Nanobody mutations at the surface of a YcfA family protein

The surface this nanobody covers runs from the end of a helix, through a glycine turn, to neighbouring strands and a loop. It belongs to a YcfA family protein from the Parcubacteria group, and it mixes arginines, exposed backbone and nonpolar side chains. All structures and outcomes here come from computer modelling, so they are plausible predictions that no measurement has confirmed.

Target sequence: MSILPILSARAIIQRLVRAGFRFLYAKGSHYFFQHPLTKRTTAVPMHGGKDIGRNLLTKILKQAGLSIKDFLKL

Starting nanobody (VHH): EVQLVESGGGLVRAGGSLRLSCAASLRSSSLVVNSWGWFRQDPGKEREFVAAIVVSNGITSYPDSVKGRFTISKDNARNAVYLQMNNLKPEDTAVYYCAVVVVDLRLLEADFYWGQGTQVTVSS

This is the structural model for those sequences.
Amino acid sequence: MSILPILSARAIIQRLVRAGFRFLYAKGSHYFFQHPLTKRTTAVPMHGGKDIGRNLLTKILKQAGLSIKDFLKL
Amino acid sequence: EVQLVESGGGLVRAGGSLRLSCAASLRSSSLVVNSWGWFRQDPGKEREFVAAIVVSNGITSYPDSVKGRFTISKDNARNAVYLQMNNLKPEDTAVYYCAVVVVDLRLLEADFYWGQGTQVTVSS
Repeated sequence: MSILPILSARAIIQRLVRAGFRFLYAKGSHYFFQHPLTKRTTAVPMHGGKDIGRNLLTKILKQAGLSIKDFLKL
Repeated sequence: EVQLVESGGGLVRAGGSLRLSCAASLRSSSLVVNSWGWFRQDPGKEREFVAAIVVSNGITSYPDSVKGRFTISKDNARNAVYLQMNNLKPEDTAVYYCAVVVVDLRLLEADFYWGQGTQVTVSS
């Protein structure tokens, strides 16, 4: 597969939960998720269902400690 | 929904070894183990992180205090985690707790569970 799909905030959140992350709190339009064992925290912007750009997704995953390859398998 | 059973604690002389075990009973087919941890606690102190392993990719982490001496491993078939503790020192004396992160794939929720703890005592 040479082209990755564009992902909504909801799709990203579902994968974060499958990776063991739990919703922690919301601040403004940003929903924060934390892994309860590692304590890594990442934020997902929830702007009316708009899709998340690849640069922002990369930042979200780096903060979560997830590789893109592993994330896409979730 | 999740029960943890720890074992393997006891009394050992400094320089010795112990292997701790922890098994999880998952009461629903929608539950999946995401990651395991071991923590330890001295009386009157907060629990201290000792080791973690992520089930999906096998990545482990340890604090400097135990690196090279302790090894976490998993057995997915048995839903179990182990802590091999070598070259034990009196300062390793503590109650050791198994911990597990479990994801419910139907509800899309992640939960964290503790074991009841097992005593490890290292005599000089």

Numbering is sequential along each chain and follows no antibody scheme. Every mutation is in the binder, and each round is compared with the reference, the best design so far.

1. L108K and A110V change two CDR3 residues: L108 rests against target Q14, and A110 against target G20 and R22. The pair is predicted to impair binding severely, so the starting design remains the reference. No reliable pose emerges. A lysine near the target's arginines could be unfavorable, or valine could crowd the turn, but the effects cannot be separated.

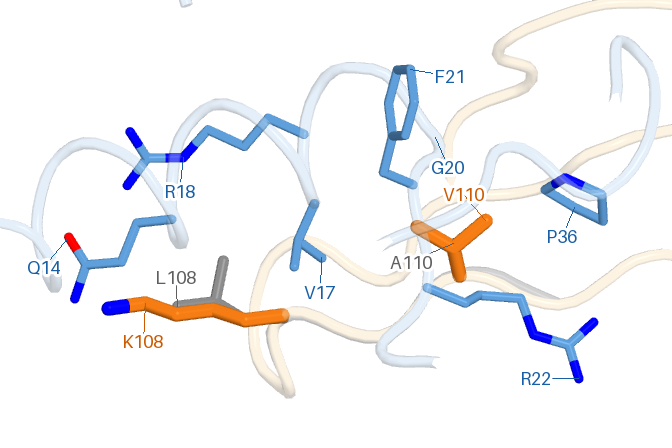
L108K and A110V are overlaid on the earlier pose, with old side chains gray, new ones orange, and target residues including Q14, G20 and R22 blue. The close-ups each come from a single predicted structure, whose polar contacts are dashed; the text follows the consensus of the predictions, so the two can differ.

2. N57S shortens a CDR2 asparagine that hydrogen bonds to target D70. This is predicted to impair binding greatly and is dropped. The model cannot place the variant with confidence. Serine may be too short to reach D70, a contact that could matter in the starting design.

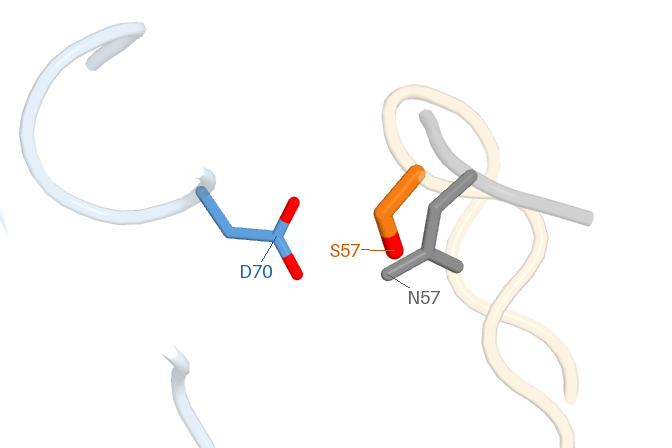
N57S is shown with target D70.

3. N34D puts an acid in CDR1, where the asparagine hydrogen bonds to the target's A19 backbone and H35 and lies against G20. The mutation is predicted to impair binding sharply, and N34 stays. There is no dependable pose to inspect. Aspartate has nearly the same shape but cannot donate a side-chain hydrogen bond, which a backbone carbonyl here probably needs.

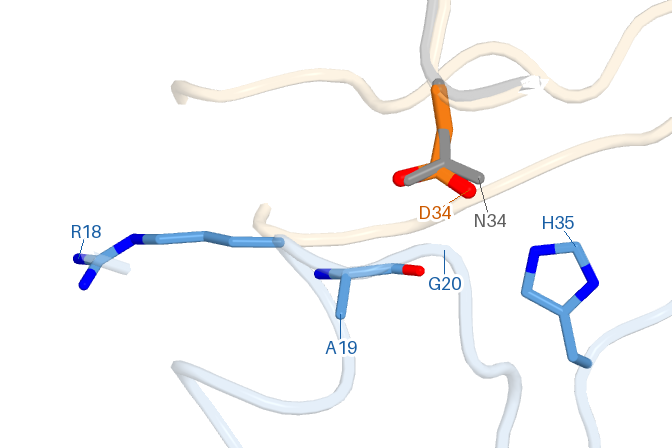
N34D is overlaid on the earlier pose beside target A19, G20 and H35.

4. S35G and V54L come together. S35 in CDR1 grazes target H35 and L37, while V54 in CDR2 has no consistent target contact. Together they are predicted to improve binding greatly, and this becomes the reference. L54 now packs against target T38, G35 just brushes L37, and binder V101 loses its contact with target H35. Leucine's longer reach may fill a gap, and glycine may make room for the target loop, but neither can be credited alone.

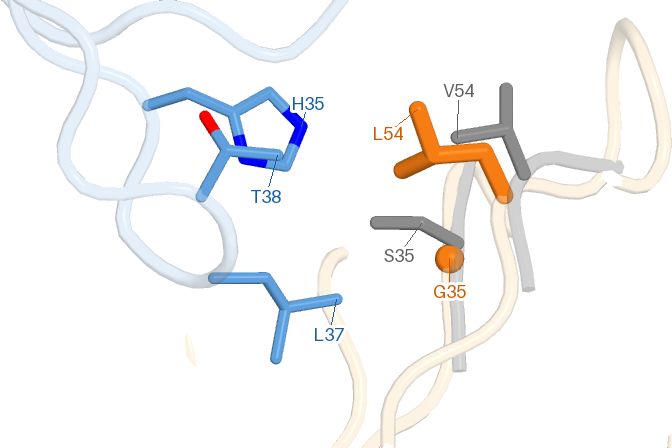
S35G and V54L appear with target H35, L37 and T38.

5. L108F places an aromatic ring where leucine touches target Q14. It is predicted to impair binding and is not kept. Phenylalanine still meets Q14 but gains no other partner, so the rigid ring may simply fit this helix face less well.

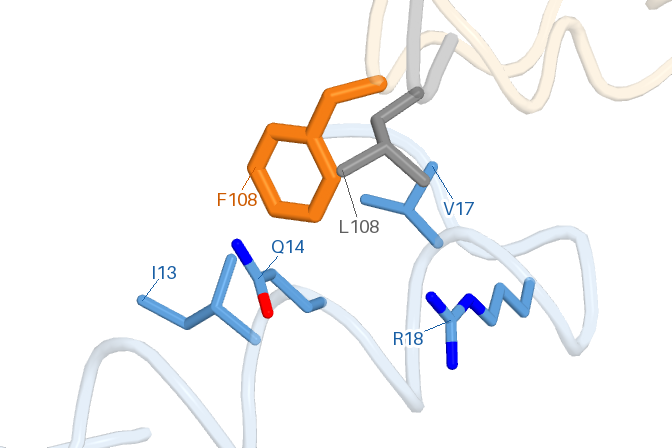
L108F is shown beside target Q14, V17 and R18.

6. L108M gives the same Q14-facing position a flexible, unbranched chain. Predicted binding is essentially unchanged, and the reference keeps leucine. Methionine lies across target Q14, V17 and R18. It apparently adapts to the helix, although touching more of it brings no clear benefit.

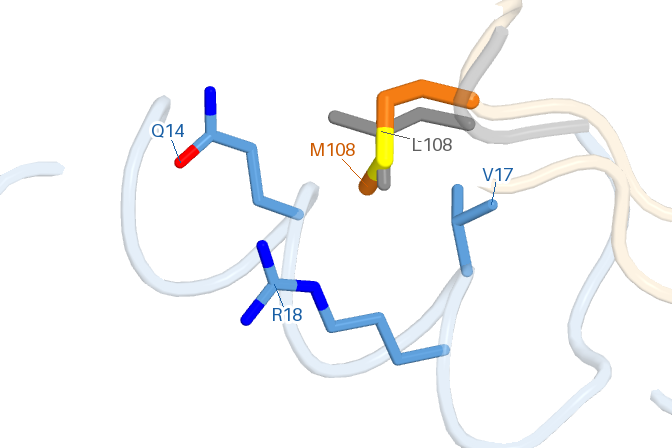
L108M is shown beside target Q14, V17 and R18.

7. N34Y and N57Y replace two asparagines, the first bonded to target H35 and the A19 backbone, the second now only skimming target D70. The double mutation is predicted to impair binding heavily and is discarded. No convincing complex forms in the model. Tyrosine may be too large for the site at position 34, though N57Y could also contribute.

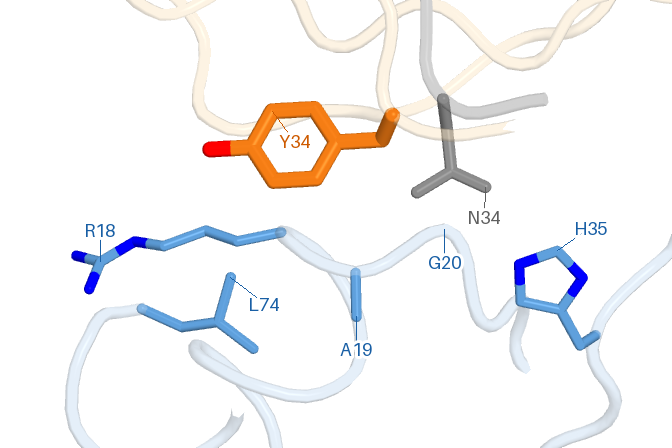
N34Y appears with target R18, A19, G20 and H35.

8. G35F adds a large side chain where glycine lightly touches target L37. This is predicted to impair binding severely, so G35 stays. With the pose uncertain, the reason is an inference: there is probably too little room for a ring against the target's H35 to T38 stretch.

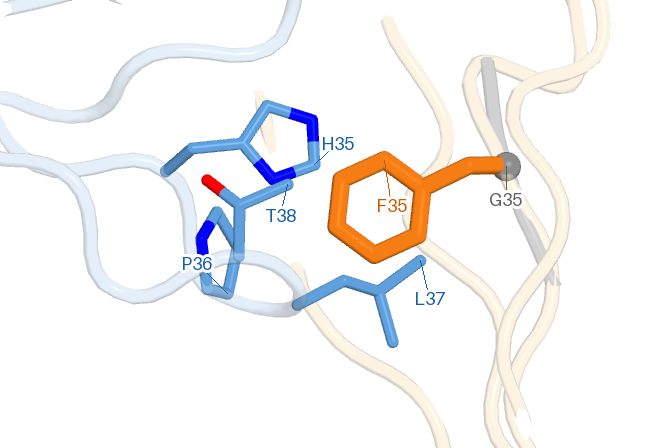
G35F is overlaid on the earlier pose near target H35, P36, L37 and T38.

9. V103E introduces a charge at a CDR3 valine that leans on target R18. It is predicted to impair binding greatly and is set aside. The model finds no trustworthy pose. A nearby arginine does not guarantee a salt bridge: valine probably covers the nonpolar part of R18, where a carboxylate would shed water without compensation.

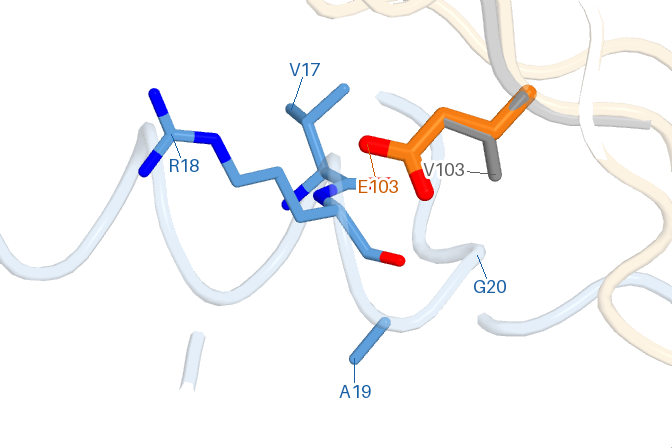
V103E is overlaid on the earlier pose near target V17, R18, A19 and G20.

10. N34F exchanges the amide that bonds to target H35 and the A19 backbone for a phenyl ring. The swap is predicted to impair binding strongly, leaving the reference as it is. The variant has no reliable placement. Phenylalanine adds bulk and can make neither hydrogen bond, and either could account for the loss.

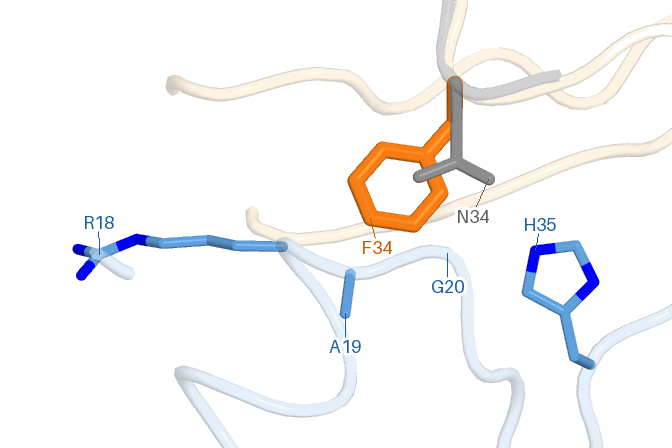
N34F is overlaid on the earlier pose beside target A19, G20 and H35.

11. F112Y adds a hydroxyl to the CDR3 ring that sits on target P36 and L37. That addition is predicted to impair binding sharply and is rejected. Tyrosine touches target R22 and P36 but loses L37. The polar tip may draw the ring away from the hydrophobic patch.

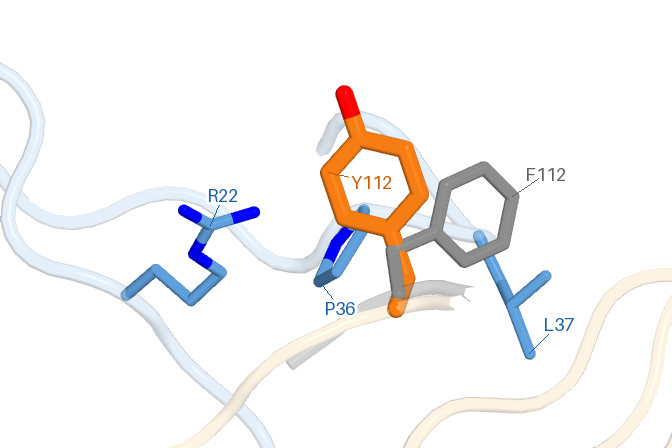
F112Y is shown with target R22, P36 and L37.

12. F112L puts a smaller, aliphatic side chain against the same P36 and L37 patch. It is predicted to improve binding and joins S35G and V54L in the reference. Leucine keeps both contacts, while binder A110 no longer touches target R22. The contacts alone do not explain the gain, but leucine may match the patch's shape better than a flat ring.

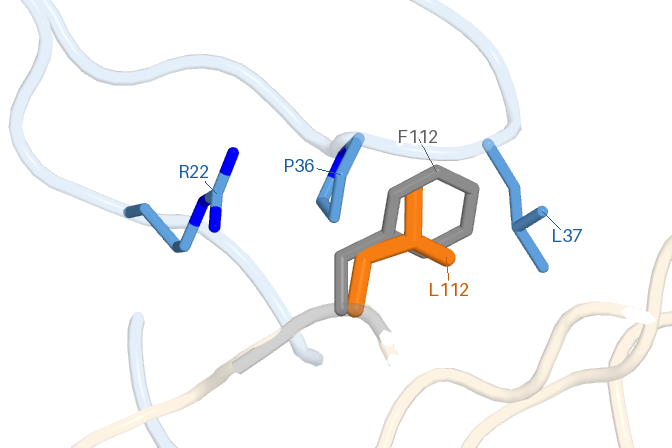
F112L is shown with target R22, P36 and L37.

13. L54V and L112F restore two starting residues, replacing the leucines on target T38 and on P36 and L37, respectively. The reversal is predicted to impair binding greatly, so both leucines stay. V54 loses T38 and F112 holds P36 and L37, while binder A52 picks up target L37 and binder A110 regains R22. The drop exceeds the gain in round 12, which hints that L54 contributes too.

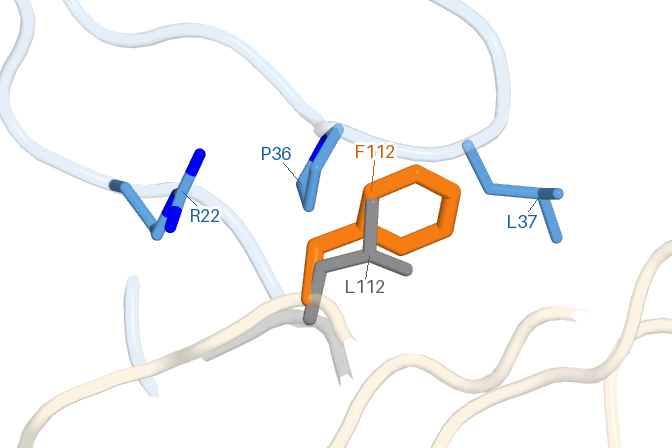
L112F appears with target R22, P36 and L37.

14. N34L and D111N alter two polar sites. N34 engages target A19, G20 and H35, and D111 in CDR3 forms a salt bridge with target R22. These mutations are predicted to impair binding severely, and neither is kept. No credible pose results. Leucine lacks the amide's hydrogen bonding groups and asparagine lacks the charge, so either loss or both may be responsible.

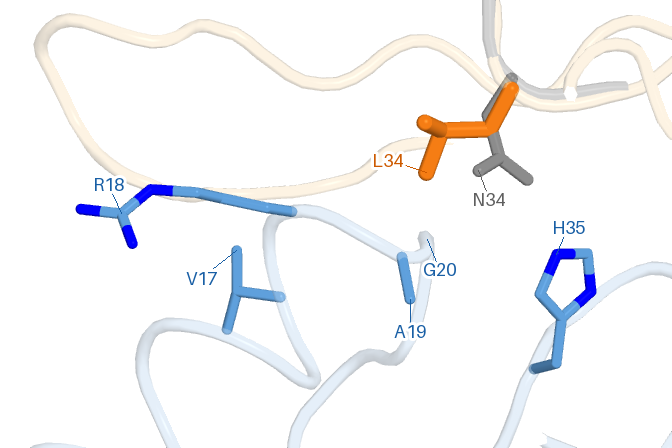
N34L is overlaid on the earlier pose beside target A19, G20 and H35.

15. N34K puts a long, positively charged donor in place of the amide linking target H35 and the A19 backbone. It is predicted to impair binding heavily, and the reference stands. Lysine bonds to the target's R18 backbone instead. Binder V101 and L108 gain contacts with target G20 and V17, respectively, while framework F39 loses target L37. This suggests a shifted interface in which the new bond cannot replace the original link.

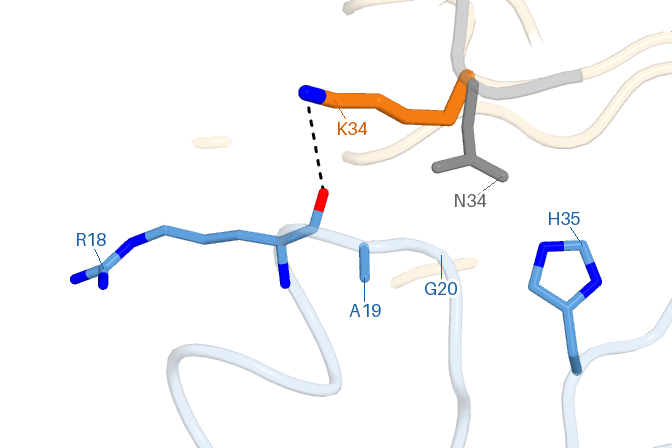
N34K is shown with target R18, A19, G20 and H35.

16. V103I and D111E each add one carbon, to the valine on target R18 and the aspartate paired with target R22. The combination is predicted to impair binding and is not carried forward. I103 touches both R18 and G20, and E111 keeps the salt bridge. No lost contact accounts for this, though either larger side chain might fit with some strain.

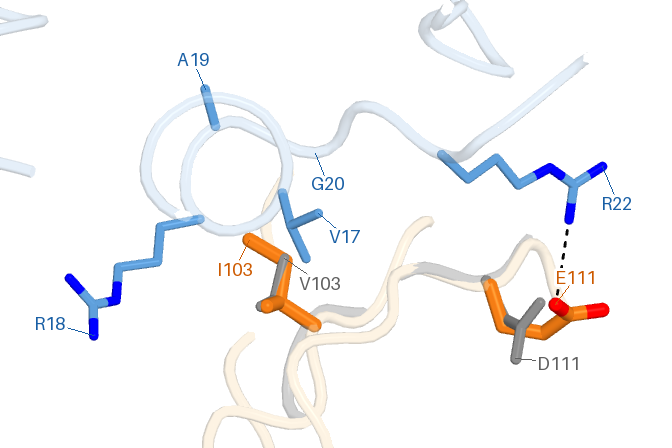
V103I and D111E appear with target R18, G20 and R22.

17. N34V and V103Y change the asparagine that meets target A19, G20 and H35 and the valine beside target R18. This pair is predicted to impair binding greatly and is dropped. The modelled placement is unreliable. Valine cannot reproduce the hydrogen bonds at position 34, and tyrosine may crowd the helix end, but their shares are unknown.

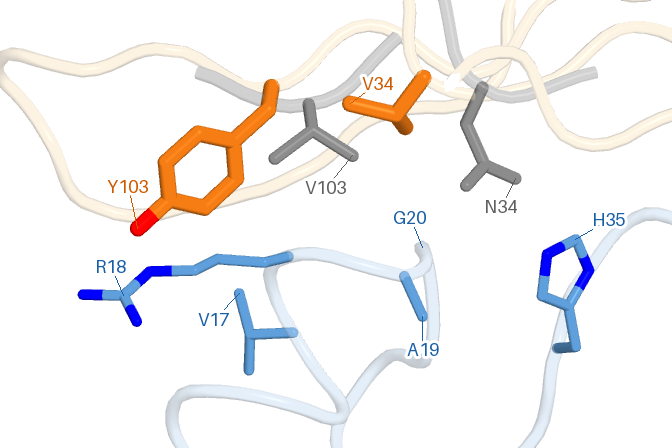
N34V and V103Y are shown with target R18, A19, G20 and H35.

18. L54I and N57V bring beta-branched residues into CDR2, where leucine contacts target T38 and asparagine only grazes target D70. They are predicted to impair binding, so the reference is retained. I54 still meets T38, and V57 remains at the edge of contact with D70. These similar contacts leave the cause open, with altered loop shape and lost polarity both possible.

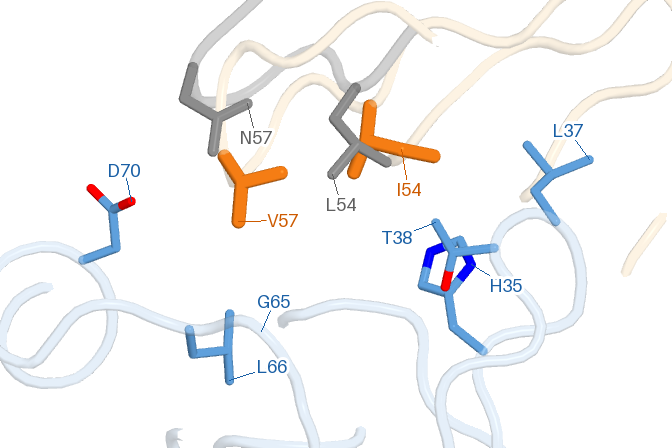
L54I and N57V appear with target L37, T38 and D70.

The best design overall is the one from round 12, carrying S35G, V54L and F112L. It is predicted to bind much better than the starting nanobody, with moderate confidence in the modelled interface.

Final sequence: EVQLVESGGGLVRAGGSLRLSCAASLRSSSLVVNGWGWFRQDPGKEREFVAAILVSNGITSYPDSVKGRFTISKDNARNAVYLQMNNLKPEDTAVYYCAVVVVDLRLLEADLYWGQGTQVTVSS

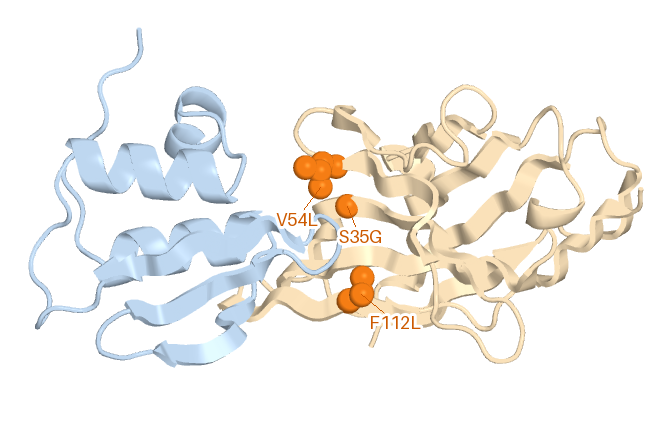
The final complex shows the target in pale blue and the binder in pale orange, with side chains that differ from the start as orange spheres.

For this target, the predictions favor a compact polar anchor surrounded by modestly sized nonpolar side chains. The anchor is binder N34, whose neutral amide links the target's A19 backbone and H35. Every variant replacing it is predicted to bind far worse, including the single changes to an acid, a base and an aromatic ring.

On the target loop, the favored arrangement has binder L112 and V101 against P36 and L37, framework F39 against L37, and L54 reaching T38, with a small residue at binder position 35. At position 112, leucine is preferred to phenylalanine, and tyrosine fares worst. Along the helix and turn, the model favors binder V103 on R18 and leucine or methionine at 108 on Q14, and the best design keeps A110 beside G20. It also retains D111 opposite target R22 and N57 near target D70, although A110 and D111 are never changed alone.

The predictions argue against aromatic rings at binder positions 34, 35, 108 and 112, against serine at 57, and against adding an acid at 103 merely because an arginine is nearby. They favor side chains that match the local shape and hydrogen bonding over those that simply touch more of the target.